# Side-chain swaps in a minibinder for a bacterial metal-binding domain protein

The target is a mycothiol-dependent maleylpyruvate isomerase metal-binding domain-containing protein from candidate-phyla bacteria.

Target sequence: MTAKDELLNAGAREHKAFHEALRGLNEEQMTEVWLGTWSVKDIVAHMSGWHREMGAALERIARGERPIPEGVRYDDVDAWNAGFAAAARDAKVADVLLEFDKSHASFMHVAATVSAERYQPGKTAYKIVDLNSAHHYKEHGDQIRAWRTTRGI

Starting binder: MSSSERIADLLIEMVEELEKLYSFLKSSPSAQEKAERKFRRYERKLYRLADDRKKRKLESLLRRLQSAIESGRPPFSISSVAISIFFLFLDD

Predicted structure:
């Protein structure tokens, strides 16, 4: 099994585990603010935002181009995250969850088009995929599970 | 291994270790001290790899993680901070 296969499989596995972390939450619970100024809805929306942004970076890598366009910077992470959450502010929870599944599928599809040699640990494509799929889903899933335990829900 | 590849491995390790520690930050003062020691280790390693231009931007990003440790409140997303640091070094 290649490093690419292991990474993509981990993304699919953690996507499922993230959905399991949400099971049983209603719309009120999904919109409750508990992580700083953010709700579960905000957490999901920002992951979709990064799927779309980093999917474009993977497309550039697949073409042999630099992953970051000229003049684009990601060092103001709070502004990027706030922008992704704000873009979904008026969206229904169901629509945010649907977009997450679509953005996950789109991101993983693009990741599959990048050649296996670019997925050795430490390579750019490996880090983009890991940090915006398996690791990202696990991080927030763990936060959600801890919150639910504390709240008895 | 290139400088960016070494930084990526360091960031993955940092994310995993800090995520574990943040789950216990409010449980005891010793958990907070351990997190600060580990954070300081990663901070020093990253600064050794950064040129002067990157050091200023790196400081801003690392302050978000440091503030979470000091406040005992988990950061919104360690992964988001990590990818921003990664792209800072990738711009070389």
């Amino acid at each position: 099994m290649t490093a690419k296969d292991e990474l993509l499989n981990a993304g699919a596995r953690e996507h499922k585990a993230f959905h399991e972390a949400l099971r049983g939450l209603n719309e009120e619970q999904m919109t409750e603010v508990w992580l700083g100024t953010w709700s579960v809805k905000d957490i999901v929306a920002h992951m979709s935002g990064w799927h779309r942004e980093m999917g474009a970076a993977l497309e550039r890598i697949a073409r042999g181009e630099r992953p970051i366009p000229e003049g684009v910077r990601y060092d103001d992470v709070d502004a990027w995250n706030a922008g992704f959450a704000a873009a979904a502010r008026d969206a229904k929870v169901a629509d945010v969850l649907l977009e997450f599944d679509k953005s996950h599928a789109s991101f993983m599809h693009v990741a599959a088009t990048v050649s296996a040699e670019r997925y050795q640990p430490g390579k750019t494509a490996y880090k983009i995929v890991d940090l915006n799929s398996a690791h990202h889903y696990k991080e927030h899933g763990d936060q959600i599970r801890a919150w639910r335990t504390t709240r008895g829900i | 291994m290139s400088s960016s590849e070494r930084i990526a491995d360091l960031l993955i390790e940092m994310v995993e270790e800090l995520e574990k520690l943040y789950s216990f930050l409010k449980s005891s003062p010793s958990a907070q001290e351990k997190a600060e020691r580990k954070f300081r280790r990663y901070e020093r390693k990253l600064y050794r790899l950064a040129d002067d231009r990157k050091k200023r931007k790196l400081e801003s990003l690392l302050r978000r993680l440091q503030s979470a440790i000091e406040s005992g409140r988990p950061p919104f997303s360690i992964s988001s901070v990590a990818i921003s640091i990664f792209f800072l070094f990738l711009d070389d």

However plausible they look, all structures and binding effects here are computed, not measured.

## Variant 1

Glu19→Asn/Phe76→Asn/Leu90→Tyr has essentially no predicted effect on binding. Asn19 removes a like-charge repulsion with the target's Glu139 but gives up a hydrogen bond to its His135. Asn76 trades some of the ring's packing for hydrogen bonds to target Leu35 and Gln143, and Tyr90 reaches target Thr124. Gains and losses may cancel; the starting binder remains the current lead.

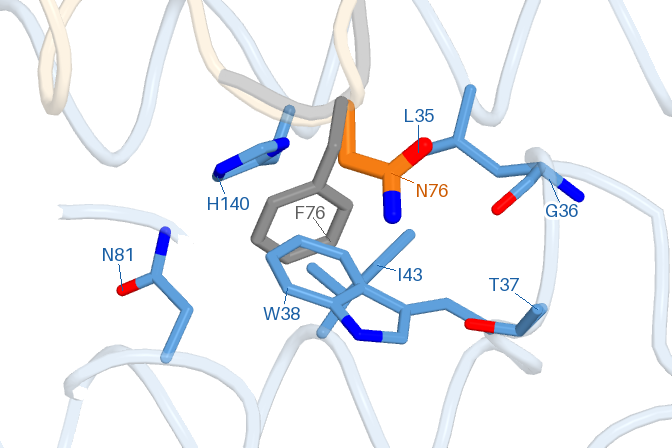
Phe76→Asn near target Leu35, Trp38 and His140, with the old side chain gray, the new one orange and target residues blue. Dashes in these pictures mark polar contacts in a single prediction; some don't hold up in repeat predictions, and the text doesn't count them.

## Variant 2

The Ile12→Val/Arg64→Asn/Ile83→Thr form is predicted to grip the target about as tightly. Val12 loses target Tyr126, Asn64 replaces a salt bridge to target Asp78 with a hydrogen bond, and Thr83 only grazes target Leu131 and Asn132. The thinner contacts do not explain the unchanged outcome, and the swaps are dropped.

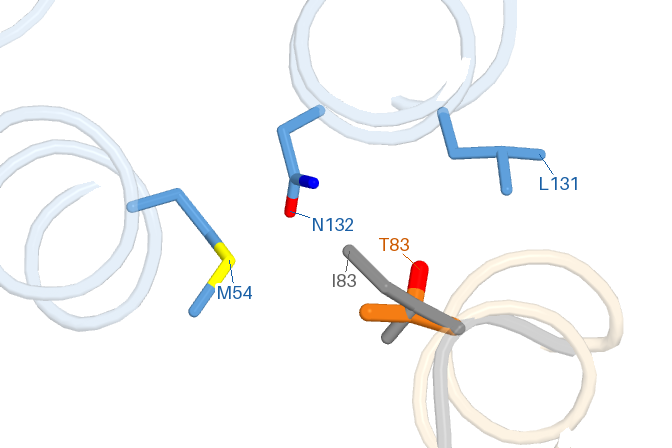
Ile83→Thr beside target Met54, Leu131 and Asn132.

## Variant 3

Introducing Ile12→Ala/Arg64→Gln/Ser79→Tyr lowers predicted affinity, and no reliable bound arrangement emerges. In the current lead, Ser79 lies against the target's His136 and hydrogen-bonds to its Glu139. Tyrosine may be too bulky there, though the other swaps could contribute.

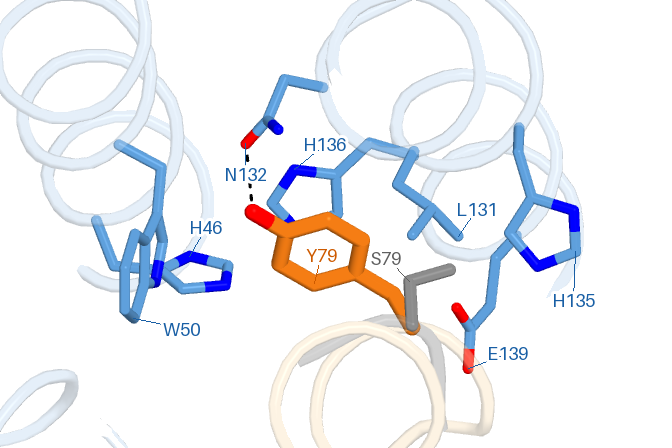
Ser79→Tyr among target His135, His136 and Glu139.

## Variant 4

The Phe24→Leu/Phe76→Met/Ile78→Thr variant is expected to bind far more strongly and becomes the current lead. Flexible Met76 settles against target Leu35, Gly36 and Trp38. Thr78, at the start of the binder's fourth helix, keeps its backbone hydrogen bond to target Glu139 and adds one through its hydroxyl, which isoleucine lacks. Position 24 makes no lasting target contact. The swaps share the credit.

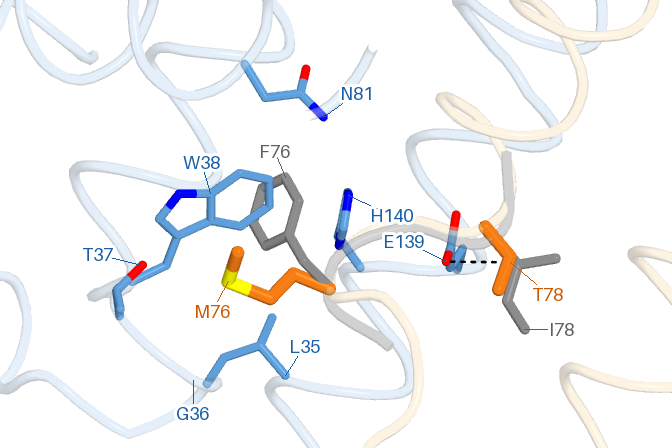
Phe76→Met/Ile78→Thr with target Leu35, Gly36, Trp38 and Glu139.

## Variant 5

With Asp9→Glu/Ser77→Val/Phe86→Tyr, the modelled interaction is severely undermined, leaving no dependable placement. In the current lead, Asp9 and Phe86 meet target Lys127, while Ser77, in the loop before the fourth helix, hydrogen-bonds to target His136 and His140. Valine has no hydroxyl to offer those histidines, making it a plausible but unproven culprit.

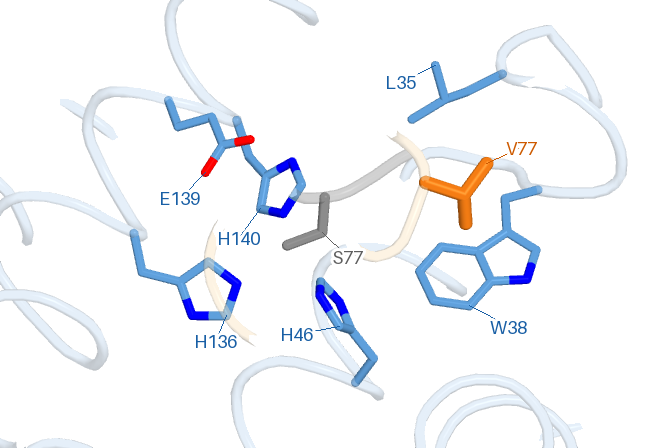
Ser77→Val near target Trp38, His136 and His140.

## Variant 6

Ser84→Asn/Leu88→Ile/Leu90→Phe is unfavorable for predicted binding. Asn84 loses serine's hydrogen bond to the backbone of target Tyr74, and Ile88 loses a faint touch on target Asp75. Phe90 gains contact with target Arg66, Pro67 and Thr124, but that may not repay the lost bond.

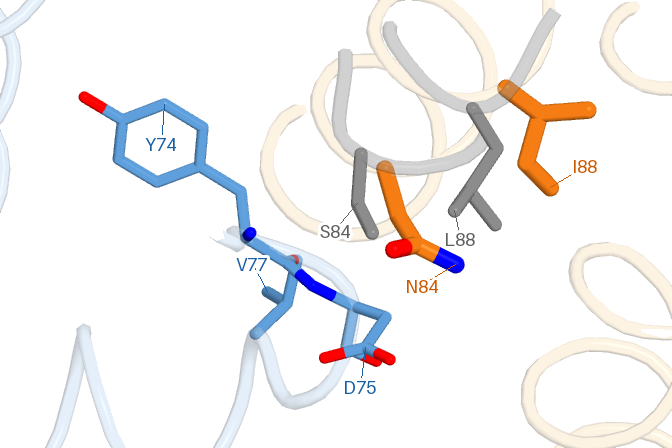
Ser84→Asn/Leu88→Ile alongside target Tyr74, Asp75 and Val77.

## Variant 7

The Pro74→Gly/Phe86→Tyr/Phe87→Met form is predicted to grip more tightly and takes over as the current lead. Tyr86 keeps its packing and adds hydrogen bonds to target Thr124. Met87 still fills the hydrophobic patch of target Met54, Pro67, Ile68 and Tyr74. Gly74 has no steady target contact but may relax the binder's loop. No swap is isolated, although Tyr86 now looks a less likely cause of variant 5's decline.

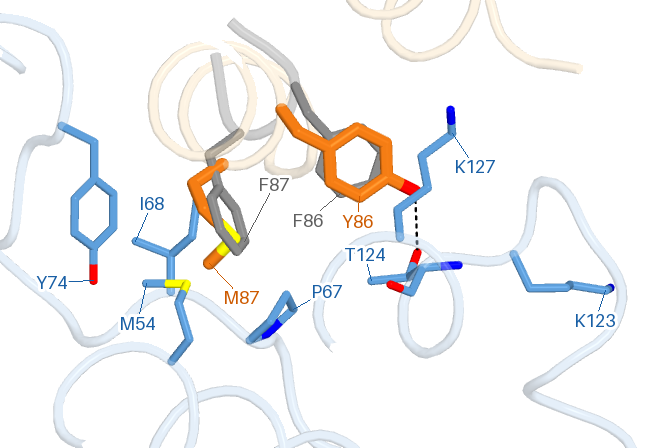
Phe87→Met/Phe86→Tyr with target Met54, Ile68, Tyr74 and Thr124.

## Variant 8

Introducing Ile83→Ala/Leu90→Phe/Asp91→Pro sharply lowers computed affinity, and the binder finds no convincing position. Ile83 had packed against target Trp50, Met54, Leu131 and Asn132. Threonine was tolerated there in variant 2, but alanine may leave too large a cavity. The two tail swaps, which replace residues touching target Thr124 and Ile68, could also matter.

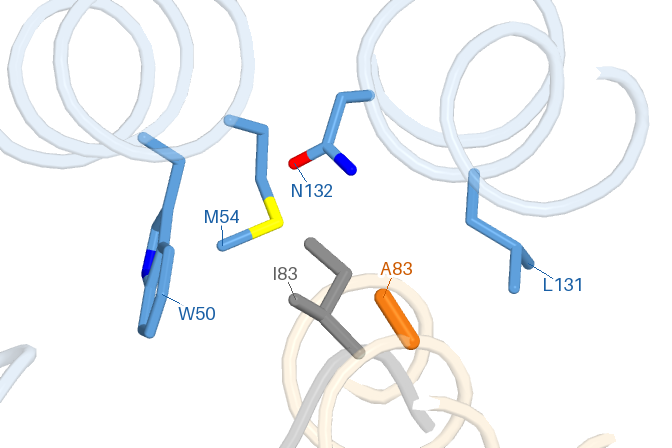
Ile83→Ala facing target Trp50, Met54, Leu131 and Asn132.

## Variant 9

The Arg64→His variant is predicted to bind less strongly. From the binder's third helix, arginine formed a salt bridge with target Asp78; the shorter, mostly neutral histidine offers a hydrogen bond and packs on target Val77. Losing the charge may hurt in this acidic loop, although variant 2 tolerated neutral asparagine in a different background.

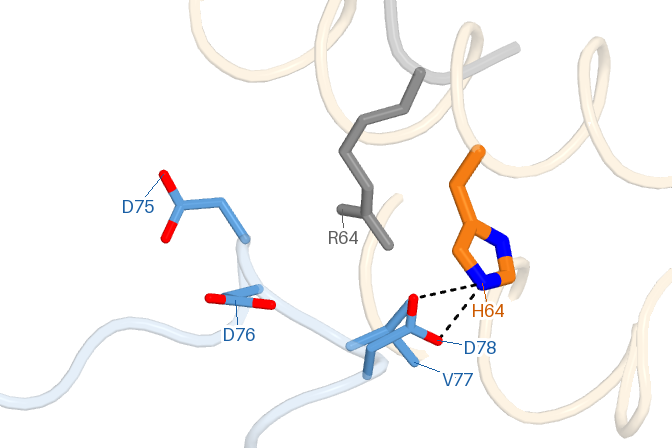
Arg64→His by target Asp75, Asp76, Val77 and Asp78.

## Variant 10

Through Ala82→Arg, the predicted interaction is reinforced, making this the current lead. Alanine touched only target Leu131, whereas arginine's long side chain also lies against target His135. It forms no salt bridge itself, so the gain may come from packing. Elsewhere, binder Arg64 pairs with target Asp76, while binder Tyr86 shifts from target Thr124 toward Leu131.

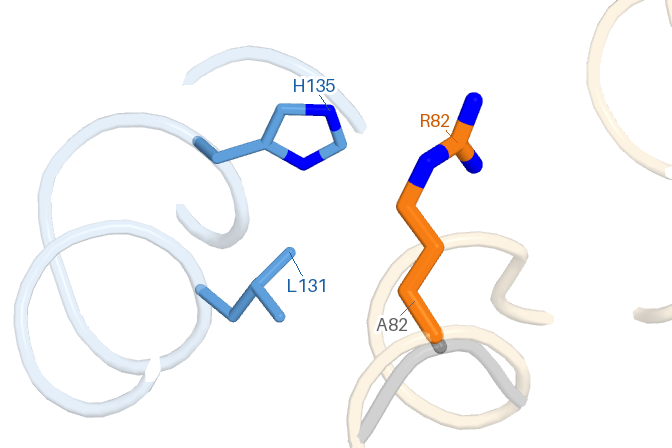
Ala82→Arg next to target Leu131 and His135.

## Variant 11

Ser80→Thr/Ser84→Trp/Met87→Trp is strongly unfavorable for modelled binding. Thr80 loses serine's hydrogen bonds to target His46, Trp50 and Asn81, and Trp84 loses the bond to target Tyr74. Trp87 no longer reaches target Met54 or Ile128. The added bulk seems to keep the helix from seating closely.

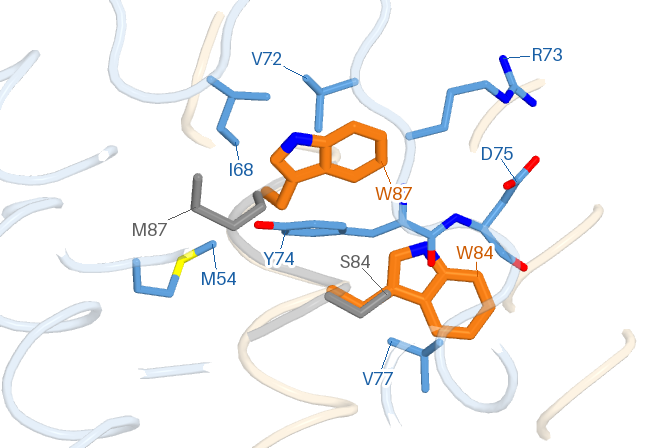
Met87→Trp/Ser84→Trp near target Met54, Ile68, Tyr74 and Val77.

## Variant 12

The Leu88→Phe form is expected to grip less tightly. Both side chains rest on target Asp75, so the ring finds no new partner. Binder Tyr86 loses target Leu131, but several polar contacts appear, and the contacts do not clearly explain the decline.

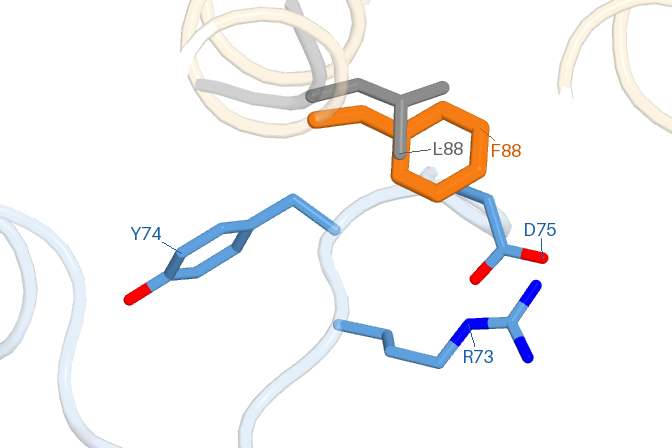
Leu88→Phe beside target Arg73, Tyr74 and Asp75.

## Variant 13

Introducing Ser60→Lys/Ser80→Phe/Ile83→Tyr greatly lowers predicted affinity, with no trustworthy complex. Ser60 only brushed target Asp75, but Ser80 and Ile83 both sat closely against target Trp50. Aromatic rings probably overcrowd that space, and phenylalanine cannot reproduce serine's hydrogen bonds.

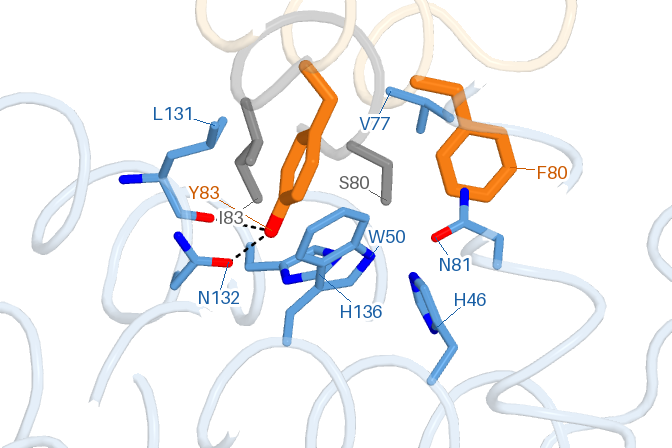
Ile83→Tyr/Ser80→Phe among target His46, Trp50, Asn81 and Leu131.

## Variant 14

The Leu90→Asp variant is expected to bind less strongly. Leucine had no stable contact in the current lead, and aspartate gains a hydrogen bond to target Thr124. However, binder Ser77 and Ser80 lose bonds to target His46 and Trp50, respectively, suggesting that a peripheral gain disturbs the center.

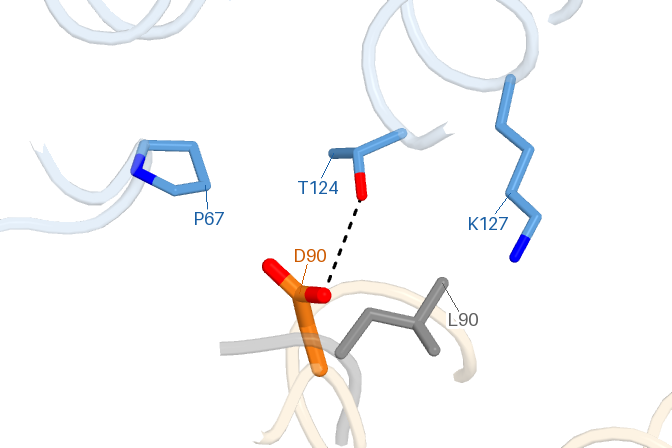
Leu90→Asp near target Pro67, Thr124 and Lys127.

## Variant 15

Due to Val81→Ser, the computed interaction is greatly weakened. Valine only skimmed target Val77, so its direct contact hardly explains this. Binder Arg64 also loses its salt bridge to target Asp76. Valine may support the binder's own fold, holding the fourth helix in place.

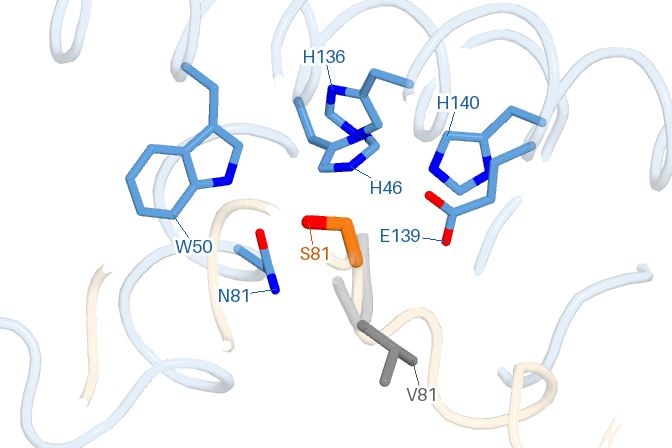
Val81→Ser, with the old binder laid onto the new pose, shown with target His46, Trp50 and Asn81.

## Variant 16

Met76→Ser/Ser84→Asp/Asp91→Phe is highly unfavorable for predicted binding, and no credible pose results. Serine is probably too short to cover target Leu35, Gly36 and Trp38 as Met76 did. Asp84 would bring negative charge toward the target's acidic loop. Phe91's share is unknown.

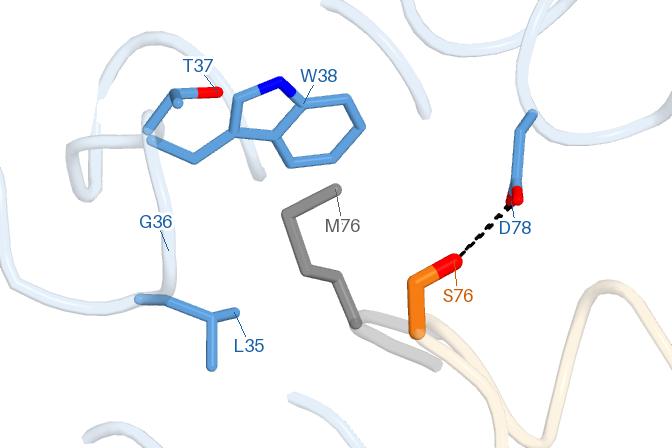
Met76→Ser by target Leu35, Gly36 and Trp38.

## Variant 17

The Met76→Phe/Met87→Leu/Asp91→Phe form is predicted to grip far less tightly. Phe76 misses target Trp38, Leu87 misses target Ile128, and binder Ser77 loses contact with target Trp38 and His46. Phe91 spreads over target Pro67, Ile68, Thr124 and Ile128, so this may again be a peripheral gain at the center's expense.

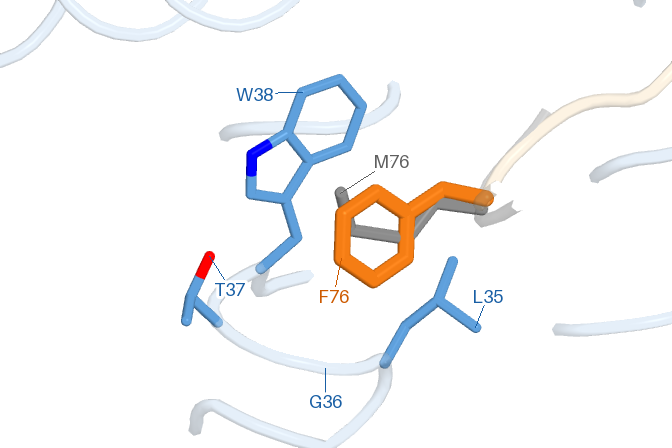
Met76→Phe with target Leu35, Gly36 and Trp38.

## The resulting binder

Variant 10 is the best overall, with far stronger predicted binding than the start and a confidently modelled interface. It carries Phe24→Leu/Pro74→Gly/Phe76→Met/Ile78→Thr/Ala82→Arg/Phe86→Tyr/Phe87→Met.

Final binder: MSSSERIADLLIEMVEELEKLYSLLKSSPSAQEKAERKFRRYERKLYRLADDRKKRKLESLLRRLQSAIESGRGPMSTSSVRISIYMLFLDD

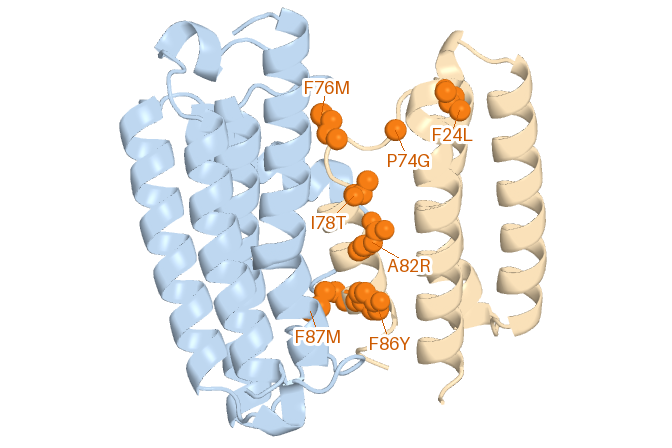
The whole final complex, with the target pale blue, the binder pale orange and side chains that differ from the start as orange spheres.

## What this target wants

The predictions favor an interface carried by binder positions 76 to 87. Small hydroxyl side chains suit 77 to 80, where they hydrogen-bond to the target's histidines, Glu139, Trp50 and Asn81, and serine suits 84, against the backbone of target Tyr74. Flexible methionines at 76 and 87 and isoleucine at 83 cover hydrophobic patches, with tyrosine at 86 along target Lys127 and Leu131. Many of these preferences rest on combined swaps. Single swaps support arginine at 82 for reach, arginine at 64 facing the acidic loop, valine at 81 and leucine at 88.

The predictions disfavor bulky rings at 79, 80, 83 and 84, very small side chains at 76 and 83, and losing the hydroxyl at 77. They also discourage pursuing extra contacts at 90 and 91 at the cost of the central serines' hydrogen bonds.